# Fitting a nanobody to a glutathione S-transferase domain protein

A lone aromatic residue, a phenylalanine, stands out at this site on a glutathione S-transferase domain protein from Maricaulaceae. The site also takes in an alanine-rich helix and a stretch of β-strand.

Target: MFMTDLIYRIADPAALAAASLSGAYEGEAHDKADGFIHASTLDQLADTLQIHYADAGRLGVAEIDASALGDTLKWEKSRGGEMFPHIYGPVPFSAITGVHLIKRDEEGAWRLPPELSR

Starting nanobody (VHH): QGQLVESGGGLVQPGGSLRLSCADAGDIDNVFMMAWYRQAPGKERELVARIILDVLTDYADFVKGRFTISRDNAKSTLYLQMNSLKPEDTAMYYCARSTLSNPRGPYWGQGTRVTVSA

Here is the predicted structure of the unmutated complex.
Amino acid sequence: MFMTDLIYRIADPAALAAASLSGAYEGEAHDKADGFIHASTLDQLADTLQIHYADAGRLGVAEIDASALGDTLKWEKSRGGEMFPHIYGPVPFSAITGVHLIKRDEEGAWRLPPELSR
Amino acid sequence: QGQLVESGGGLVQPGGSLRLSCADAGDIDNVFMMAWYRQAPGKERELVARIILDVLTDYADFVKGRFTISRDNAKSTLYLQMNSLKPEDTAMYYCARSTLSNPRGPYWGQGTRVTVSA
């Protein structure tokens, strides 16, 4: 219950920067199309990067305090029948407890910091 | 963890220029935001300029193109180039930083004084 309160949002670094100015992260185009902001558990992060961000060069990963999201956070079945965190509303910037910047190495693999590697 | 040290302030005539520096002894790869703020006597501290995630630069409206924020990553130094200075730019100028592990909360420097007078 303690450490399991973090969820992770893979995001355009520019969108995370803009969220710090406006006070909230409102998601990106595919979230708008689906009606909620997609997020991941730590264990889901690597597959999410590979499946949905294969063409991206540089990304941010926001750590989000799930307990700060209240009723906007719902756990719903998605890819592969797994439960994924879906956020029905903006993420207050105050709920973003950390950010990681990641990029691909010369061989095309995502270079994850130790905190995000399993 | 280094301490922010501002320098470059001084007395200058209207229309003059100054370049402020902020030495940042911390790890540059851990920075979320670096900024310049200012506080004139009897006024609230206000944003002058900021760089966020090295992807977004934001200026206060009163800057009107007169100031430029920049960072030298090799030297871990933040700069504020101030041109076309006006008496209302007279203030104590502060460097601020937040980190990736705490993007919300800035660390502050001690400030450097800028005086613009005829």
């Amino acid at each position: 219950m303690f450490m399991t309160d973090l969820i992770y949002r893979i995001a355009d670094p520019a969108a995370l920067a803009a969220a710090s100015l406006s006070g909230a992260y409102e998601g990106e185009a595919h979230d708008k199309a689906d009606g909620f902001i997609h997020a991941s558990t730590l264990d889901q992060l690597a597959d999410t990067l590979q499946i949905h961000y294969a063409d991206a060069g540089r990304l941010g990963v926001a750590e989000i305090d799930a307990s700060a999201l209240g009723d906007t956070l719902k756990w719903e079945k998605s890819r592969g029948g797994e439960m994924f965190p879906h956020i029905y509303g903006p993420v207050p910037f105050s709920a973003i407890t950390g950010v990681h910047l990641i990029k691909r190495d010369e061989e095309g693999a995502w270079r994850l910091p130790p905190e995000l590697s399993r | 963890q280094g301490q922010l040290v501002e320098s470059g302030g001084g007395l200058v005539q209207p229309g003059g220029s100054l370049r402020l520096s902020c030495a940042d002894a911390g790890d540059i790869d851990n920075v979320f935001m670096m900024a310049w703020y200012r506080q004139a006597p009897g006024k609230e501290r206000e944003l002058v300029a900021r760089i966020i995630l090295d992807v977004l630069t934001d200026y206060a409206d009163f800057v009107k193109g007169r100031f430029t924020i920049s960072r030298d990553n090799a030297k871990s130094t933040l700069y504020l180039q101030m041109n076309s200075l006006k008496p209302e730019d007279t203030a104590m100028y502060y460097c601020a930083r937040s980190t990736l592990s705490n993007p919300r909360g800035p660390y502050w420097g001690q400030g450097t004084r800028v005086t613009v007078s005829a």

Every structure and change in binding here comes from computation, not experiment. Numbering is sequential along each chain, with no antibody scheme.

Initially, the binder's CDR2 lies along the target helix from Pro13 to Leu21, CDR1 reaches target Phe93, and CDR3 meets both Phe93 and the strand around Val99. Each candidate is built on and compared with the template, the best design so far. Substitutions are always in the binder.

## CDR2 and the helix face

The first candidate changes leucine 56 to tyrosine, aspartate 58 to leucine and asparagine 102 to valine. Leu56 covers target Ala17, Ala18 and Leu21, Asp58 touches Leu21, and Asn102 grazes Thr97. Together, the substitutions are predicted to render the binder less potent. The pose shifts, Tyr56 misses target Ala18, and neither Leu58 nor Val102 finds a steady partner. A new salt bridge from binder Asp29 to target Lys103 apparently cannot compensate.

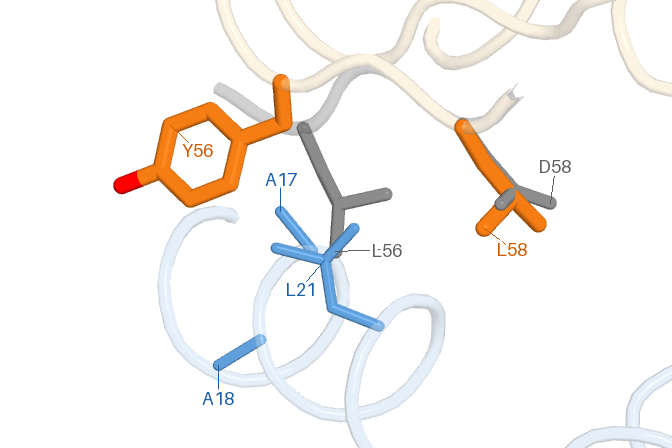
Leucine 56 to tyrosine and aspartate 58 to leucine, with the old binder laid onto the new pose, old side chains gray, new ones orange, and target Ala17, Ala18 and Leu21 blue. These views use one predicted model apiece and draw its polar contacts as dashes; only those that persist from model to model count as bonds in the text.

Next come leucine 56 to tryptophan and aspartate 58 to leucine, replacing the same neighbors of target Leu21. In this variant, the predicted interaction is greatly weakened. No reliable pose emerges, so it is only a guess that the indole is too bulky for this helix face.

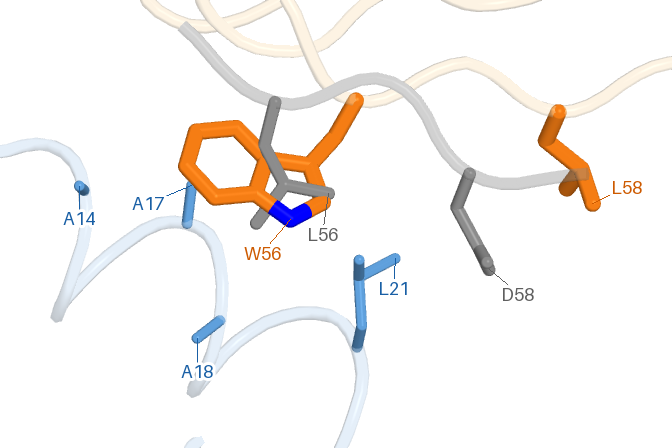
Leucine 56 to tryptophan and aspartate 58 to leucine beside target Ala14, Ala17, Ala18 and Leu21.

Isoleucine 52 to leucine moves a methyl branch in a side chain resting on target Ala17 and Leu21. As modelled, the binder performs like the template. Leu52 keeps both partners, although binder Leu56 loses Ala18, so either isomer seems to fit. The template stays.

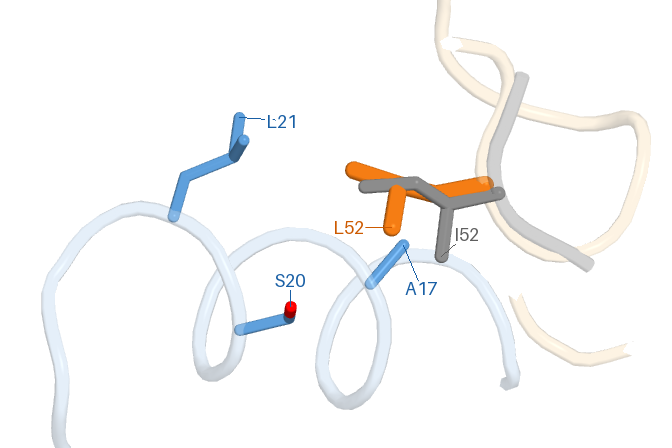
Isoleucine 52 to leucine beside target Ala17, Ser20 and Leu21.

## Between the helix and the strand

Methionine 34 to isoleucine alters a CDR1 residue with no steady target contact. The substitution leaves predicted binding about level and is not kept. Ile34 also stays off the target, which probably explains the indifference. Elsewhere, binder Leu53 gains target Leu16, while binder Arg104 loses its hydrogen bond to Ser94.

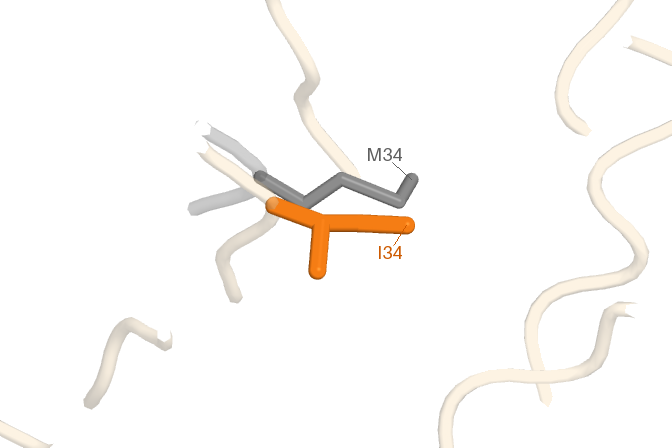
Methionine 34 to isoleucine, with no target residue close enough to draw.

In CDR3, take leucine 100 to valine with serine 101 to asparagine. Leu100 lies against target Val99 and shares a backbone hydrogen bond with it, while Ser101 brushes Thr97 and Gly98. The pair is predicted to make the binder neither more nor less potent, and is dropped. The pose shifts and that hydrogen bond disappears, but Val100 meets target Gly98 and Val99, and binder Leu53 adds Leu16 and Val99. Gains and losses may cancel.

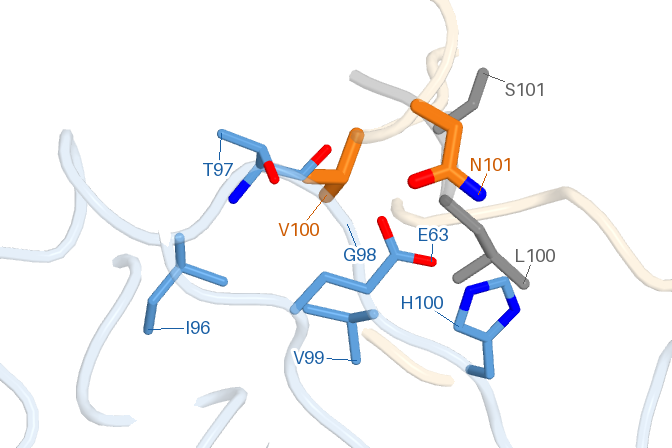
Leucine 100 to valine and serine 101 to asparagine near target Glu63, Thr97, Gly98 and Val99.

Another candidate combines phenylalanine 32 to histidine, isoleucine 52 to leucine and leucine 100 to glycine. Phe32 sits against target Ser20, Phe93 and Val99, Ile52 against the helix, and Leu100 against the strand. The computed interaction is preserved, and the template stands. In a shifted pose, His32 hydrogen-bonds to Ser20 while retaining Phe93 and Val99, and Leu52 adds Ser20. Gly100 hardly reaches the target, but binder Thr99 takes over the backbone bond to target Val99, perhaps cushioning the loss.

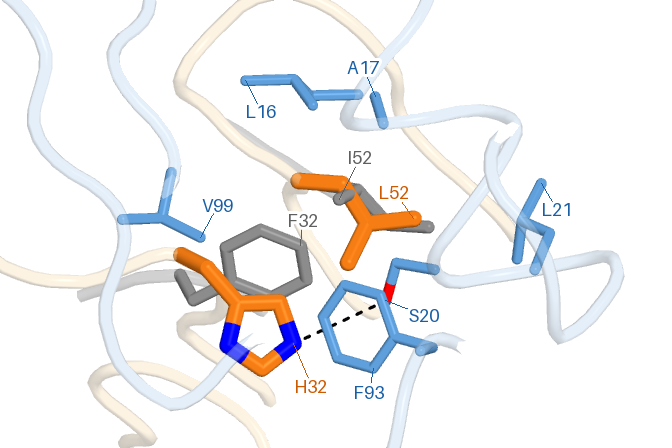
Phenylalanine 32 to histidine and isoleucine 52 to leucine near target Ala17, Ser20, Leu21, Phe93 and Val99.

Now consider phenylalanine 32 to tryptophan, leucine 53 to tyrosine and valine 55 to lysine. Phe32 bridges helix and strand, Leu53 touches target Pro13 and Leu101, and Val55 touches Pro13 and Ala14. The binder is predicted to underperform the template. Trp32 and Tyr53 gain hydrogen bonds to target Ser20 and Arg58 respectively, but Lys55 holds no steady contact. Losing valine's nonpolar packing, or accommodating larger rings, may cost more than those bonds return.

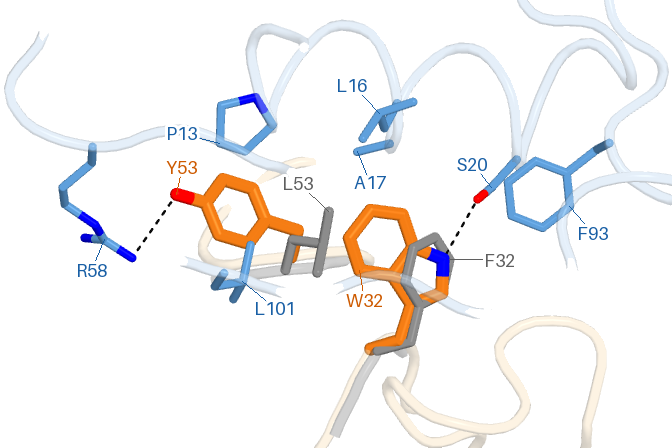
Phenylalanine 32 to tryptophan and leucine 53 to tyrosine near target Pro13, Ser20, Arg58, Phe93 and Leu101.

Leucine 53 to tyrosine also appears with aspartate 58 to leucine and arginine 104 to glycine. Leu53 and Asp58 meet opposite ends of the helix patch, while Arg104 lies on target Phe93 and Ser94 and hydrogen-bonds to the Ser94 backbone. This combination impairs predicted binding. Tyr53 adds target Ala14, Leu58 only skims Leu21, and Gly104 loses arginine's contacts. The pose shifts and binder Phe32 leaves Phe93 too, so uncovering that ring is a plausible cause.

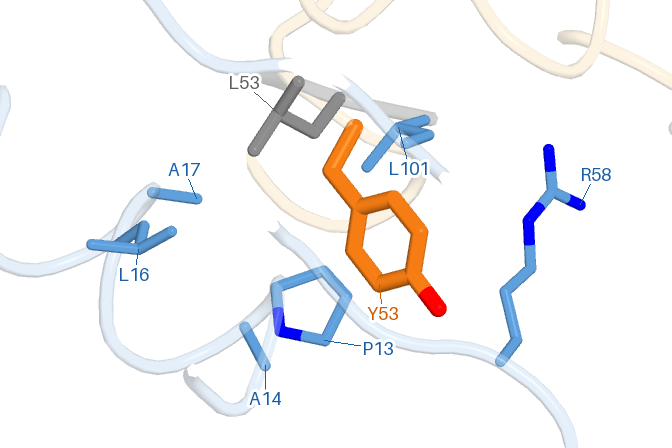
Leucine 53 to tyrosine near target Pro13, Ala14, Arg58 and Leu101.

## CDR3 and the Phe93 region

Asparagine 102 to serine shortens a residue that just brushes target Thr97. The substitution is predicted to render the binder more potent, and this candidate becomes the template. Ser102 has no steady target contact, though binder Leu53 gains Leu16. That gain also occurs in candidates that merely tie, so the contacts don't explain the result.

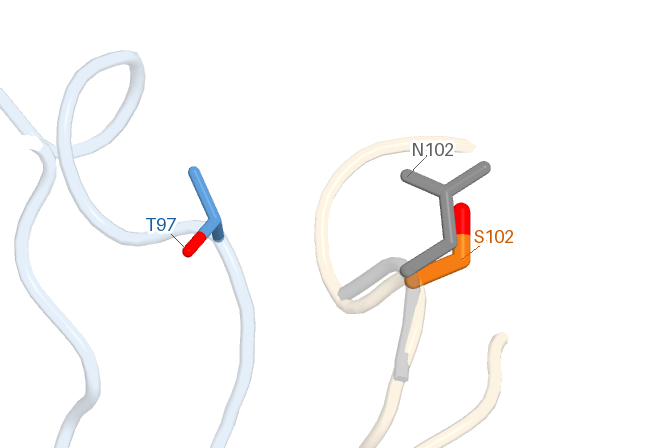
Asparagine 102 to serine beside target Thr97.

On that template come methionine 34 to valine, serine 102 back to asparagine and arginine 104 to histidine. Only Arg104 steadily engages the target, touching Phe93 and Ser94 and here hydrogen-bonding to the Ser94 and Ile96 backbones. In this variant, the predicted interaction is strengthened, and all three substitutions carry forward.

His104 keeps the packing and bonds to the backbones of target Phe93 and Ile96. Val34 stays off the target, and Asn102 grazes Thr97 again. A compact ring that can donate hydrogen bonds plausibly suits exposed backbone beside a phenylalanine, but no candidate isolates its contribution.

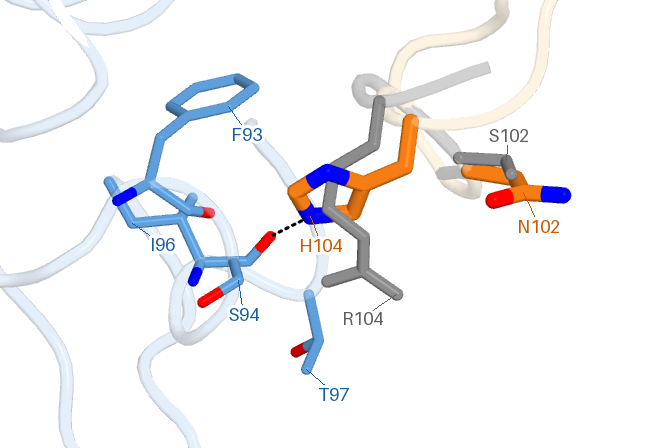
Arginine 104 to histidine and serine 102 to asparagine near target Phe93, Ser94, Ile96 and Thr97.

Further along CDR3, glycine 105 to arginine and proline 106 to leucine replace residues with no steady target partner. As modelled, the binder outperforms the template, so both are adopted. Neither new residue engages the target either. Replacing glycine and proline changes the shapes a backbone can take, so an effect on the loop is possible, but the contacts offer no explanation.

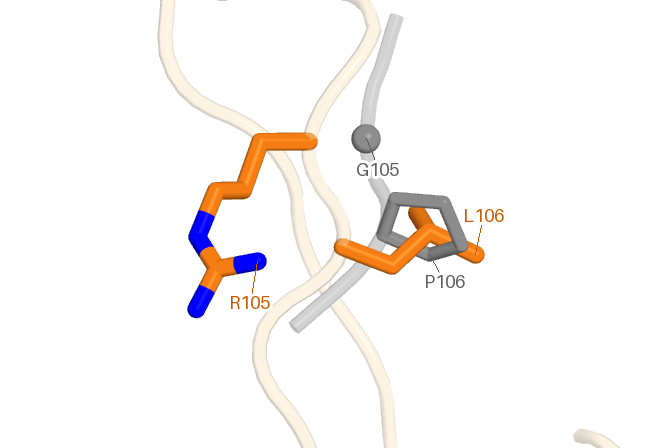
Glycine 105 to arginine and proline 106 to leucine, with no target residue close enough to draw.

## The strand and its nonpolar neighbors

The next candidate carries phenylalanine 32 to tyrosine, leucine 53 to phenylalanine and leucine 100 to methionine. Phe32 still touches target Ser20, Phe93 and Val99. Leu53 now covers target Pro13, Leu16, Ala17 and Leu101, and Leu100 meets target Val99 and Leu101. The set reduces predicted binding. Tyr32 hydrogen-bonds to Ser20, Phe53 trades Ala17 for target Gly60, Val99 and His100, and Met100 also reaches His100. The added contacts don't account for the loss, though crowding might.

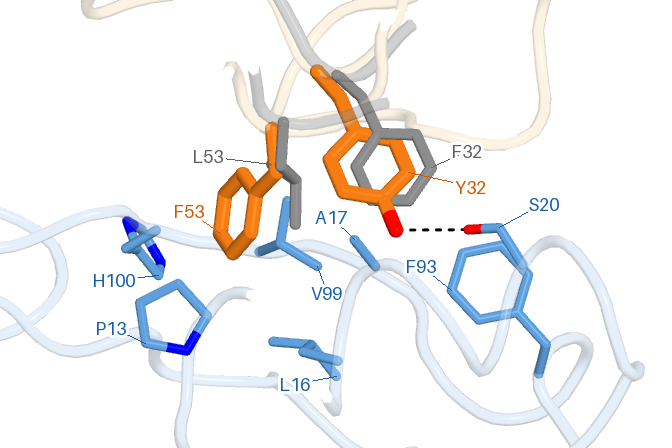
Leucine 53 to phenylalanine and phenylalanine 32 to tyrosine near target Pro13, Leu16, Ser20, Phe93, Val99 and His100.

Leucine 100 to glycine with proline 103 to leucine alters two residues on the strand, where Leu100 covers target Val99 and Leu101, and Pro103 covers Thr97 and Gly98. The pair leaves predicted potency about the same and is not kept. Gly100 retains the backbone bond, which needs no side chain. Leu103 spreads over target Phe93 and Ile96 through Val99, possibly replacing the lost packing, and binder Ser101 gains a hydrogen bond to target Glu115.

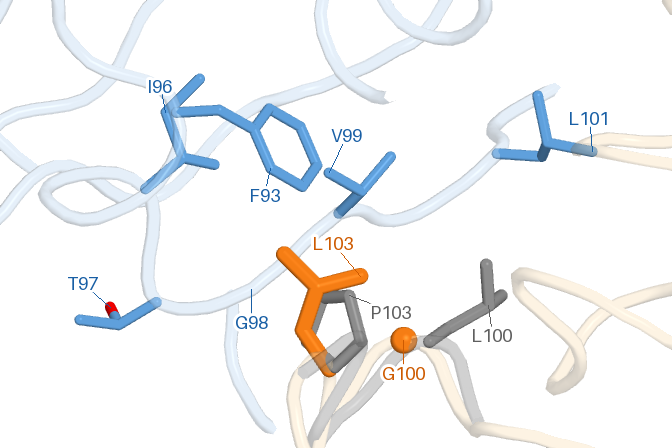
Proline 103 to leucine and leucine 100 to glycine near target Phe93, Thr97, Gly98, Val99 and Leu101.

Then there are leucine 53 to lysine, leucine 56 to tyrosine and serine 101 to phenylalanine. Both leucines cover the target helix, while Ser101 skims target Thr97 through Val99. Here the computed interaction is sharply weakened, and the binder cannot be placed with confidence. A charge in Leu53's nonpolar surroundings is a reasonable suspect, as is the ring at 56.

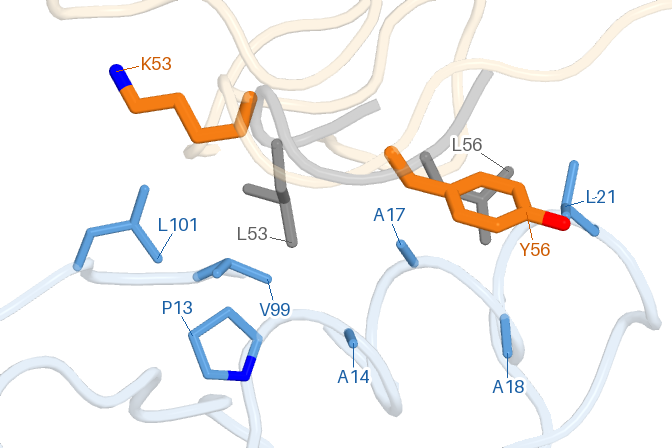
Leucine 53 to lysine and leucine 56 to tyrosine near target Pro13, Ala17, Ala18, Leu21 and Leu101.

Proline 103 to serine, on its own, removes the ring lying over target Thr97 and Gly98. The binder is predicted to fall short of the template. Ser103 makes only glancing contact with target Phe93 and Ile96. Since leucine is tolerated here alongside Gly100, lost nonpolar surface seems a likelier reason than lost rigidity.

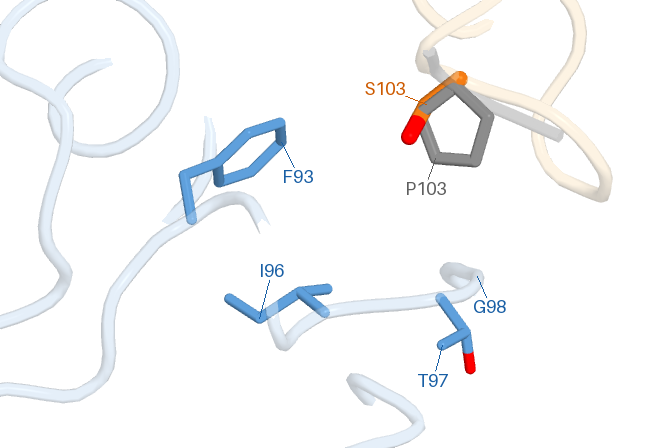
Proline 103 to serine near target Phe93, Ile96, Thr97 and Gly98.

## The Leu21 and Phe93 patches

Isoleucine 52 to valine and leucine 56 to tyrosine change residues that share target Ala17 and Leu21, with Leu56 also reaching Ala18. The pair severely impairs predicted binding. Val52 no longer reaches Leu21, and Tyr56 again misses Ala18. Alanines offer little surface to grip, so a close match in shape probably matters here.

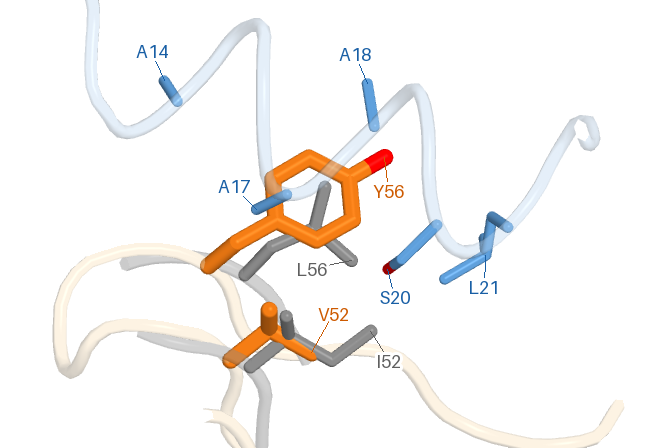
Leucine 56 to tyrosine and isoleucine 52 to valine beside target Ala17, Ala18 and Leu21.

Take phenylalanine 32 to lysine, leucine 100 to glycine and histidine 104 to leucine. Phe32 and His104 both touch target Phe93, while Leu100 holds Val99. The substitutions are predicted to render the binder far less potent, with no trustworthy pose. Gly100 appears in two candidates that tie, so suspicion falls on lysine's charge beside Phe93 and leucine's inability to make side-chain hydrogen bonds.

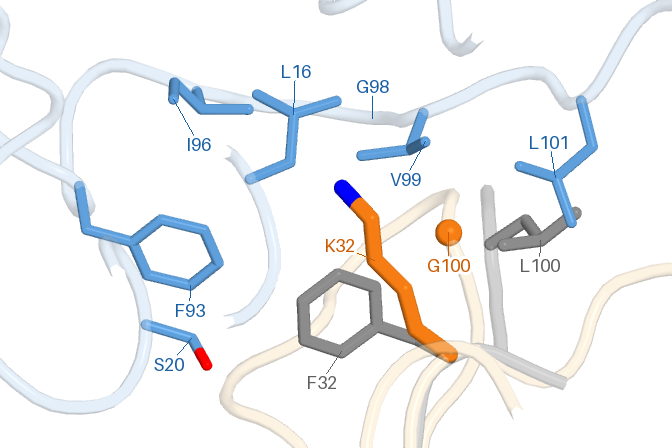
Phenylalanine 32 to lysine and leucine 100 to glycine, with the variant laid onto the earlier design's pose, near target Ser20, Phe93 and Val99.

Another set is leucine 56 to valine, aspartate 58 to lysine and proline 103 to tyrosine. Leu56 and Asp58 share target Leu21, and Pro103 rests on Thr97 and Gly98. In this variant, the modelled interaction is much weaker. Val56 touches only target Ala14 and Ala17, and Lys58 scarcely reaches Leu21. Tyr103 bonds to the Phe93 and Ile96 backbones while binder His104 loses Phe93, suggesting that the two rings compete for one spot.

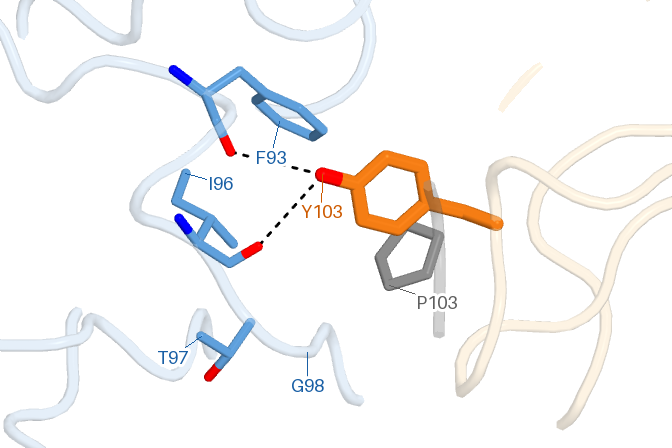
Proline 103 to tyrosine near target Phe93, Ile96, Thr97 and Gly98.

Leucine 56 to asparagine puts a polar group of similar size where leucine covers target Ala17, Ala18 and Leu21. The binder is predicted to underperform the template. Asn56 keeps only Ala17, probably because these hydrocarbon side chains offer an amide nothing in exchange for the water it must shed.

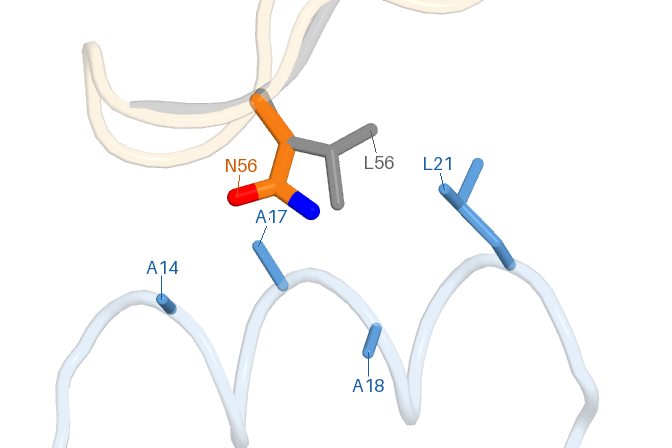
Leucine 56 to asparagine beside target Ala14, Ala17, Ala18 and Leu21.

## The whole interface

The best design carries methionine 34 to valine, arginine 104 to histidine, glycine 105 to arginine and proline 106 to leucine. It is predicted to bind far better than the start, with a confidently modelled interface.

Final nanobody: QGQLVESGGGLVQPGGSLRLSCADAGDIDNVFMVAWYRQAPGKERELVARIILDVLTDYADFVKGRFTISRDNAKSTLYLQMNSLKPEDTAMYYCARSTLSNPHRLYWGQGTRVTVSA

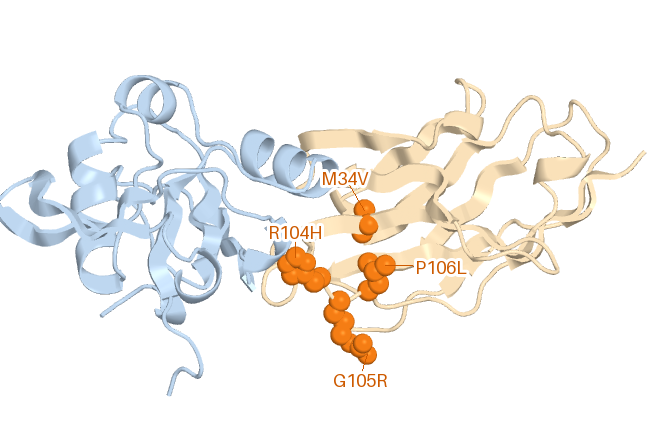
The final complex, with the target pale blue, the binder pale orange and side chains that differ from the start as orange spheres.

Along the target helix, the predictions favor aliphatic side chains at binder positions 52, 53, 55 and 56. Position 52 accepts isoleucine or leucine. Every candidate replacing Leu53, Val55, Leu56 or Asp58 fares worse, though only Leu56 is changed alone. Between helix and strand, position 32 suits phenylalanine, with histidine tolerated in one combination.

In CDR3, the predictions favor a moderate nonpolar residue at 103 and a side chain at 104, such as histidine, that both covers target Phe93 and hydrogen-bonds to nearby backbone. Binder position 100 pairs with target Val99 through its backbone and seems more forgiving. Positions 102, 105 and 106 deserve attention despite making little contact.

The things to avoid, on these predictions, are polar replacements at 56 and 103 and, judging from combined substitutions, lysine on the nonpolar patches, larger rings at 32, 53, 56 or 103, and loss of hydrogen bonding at 104.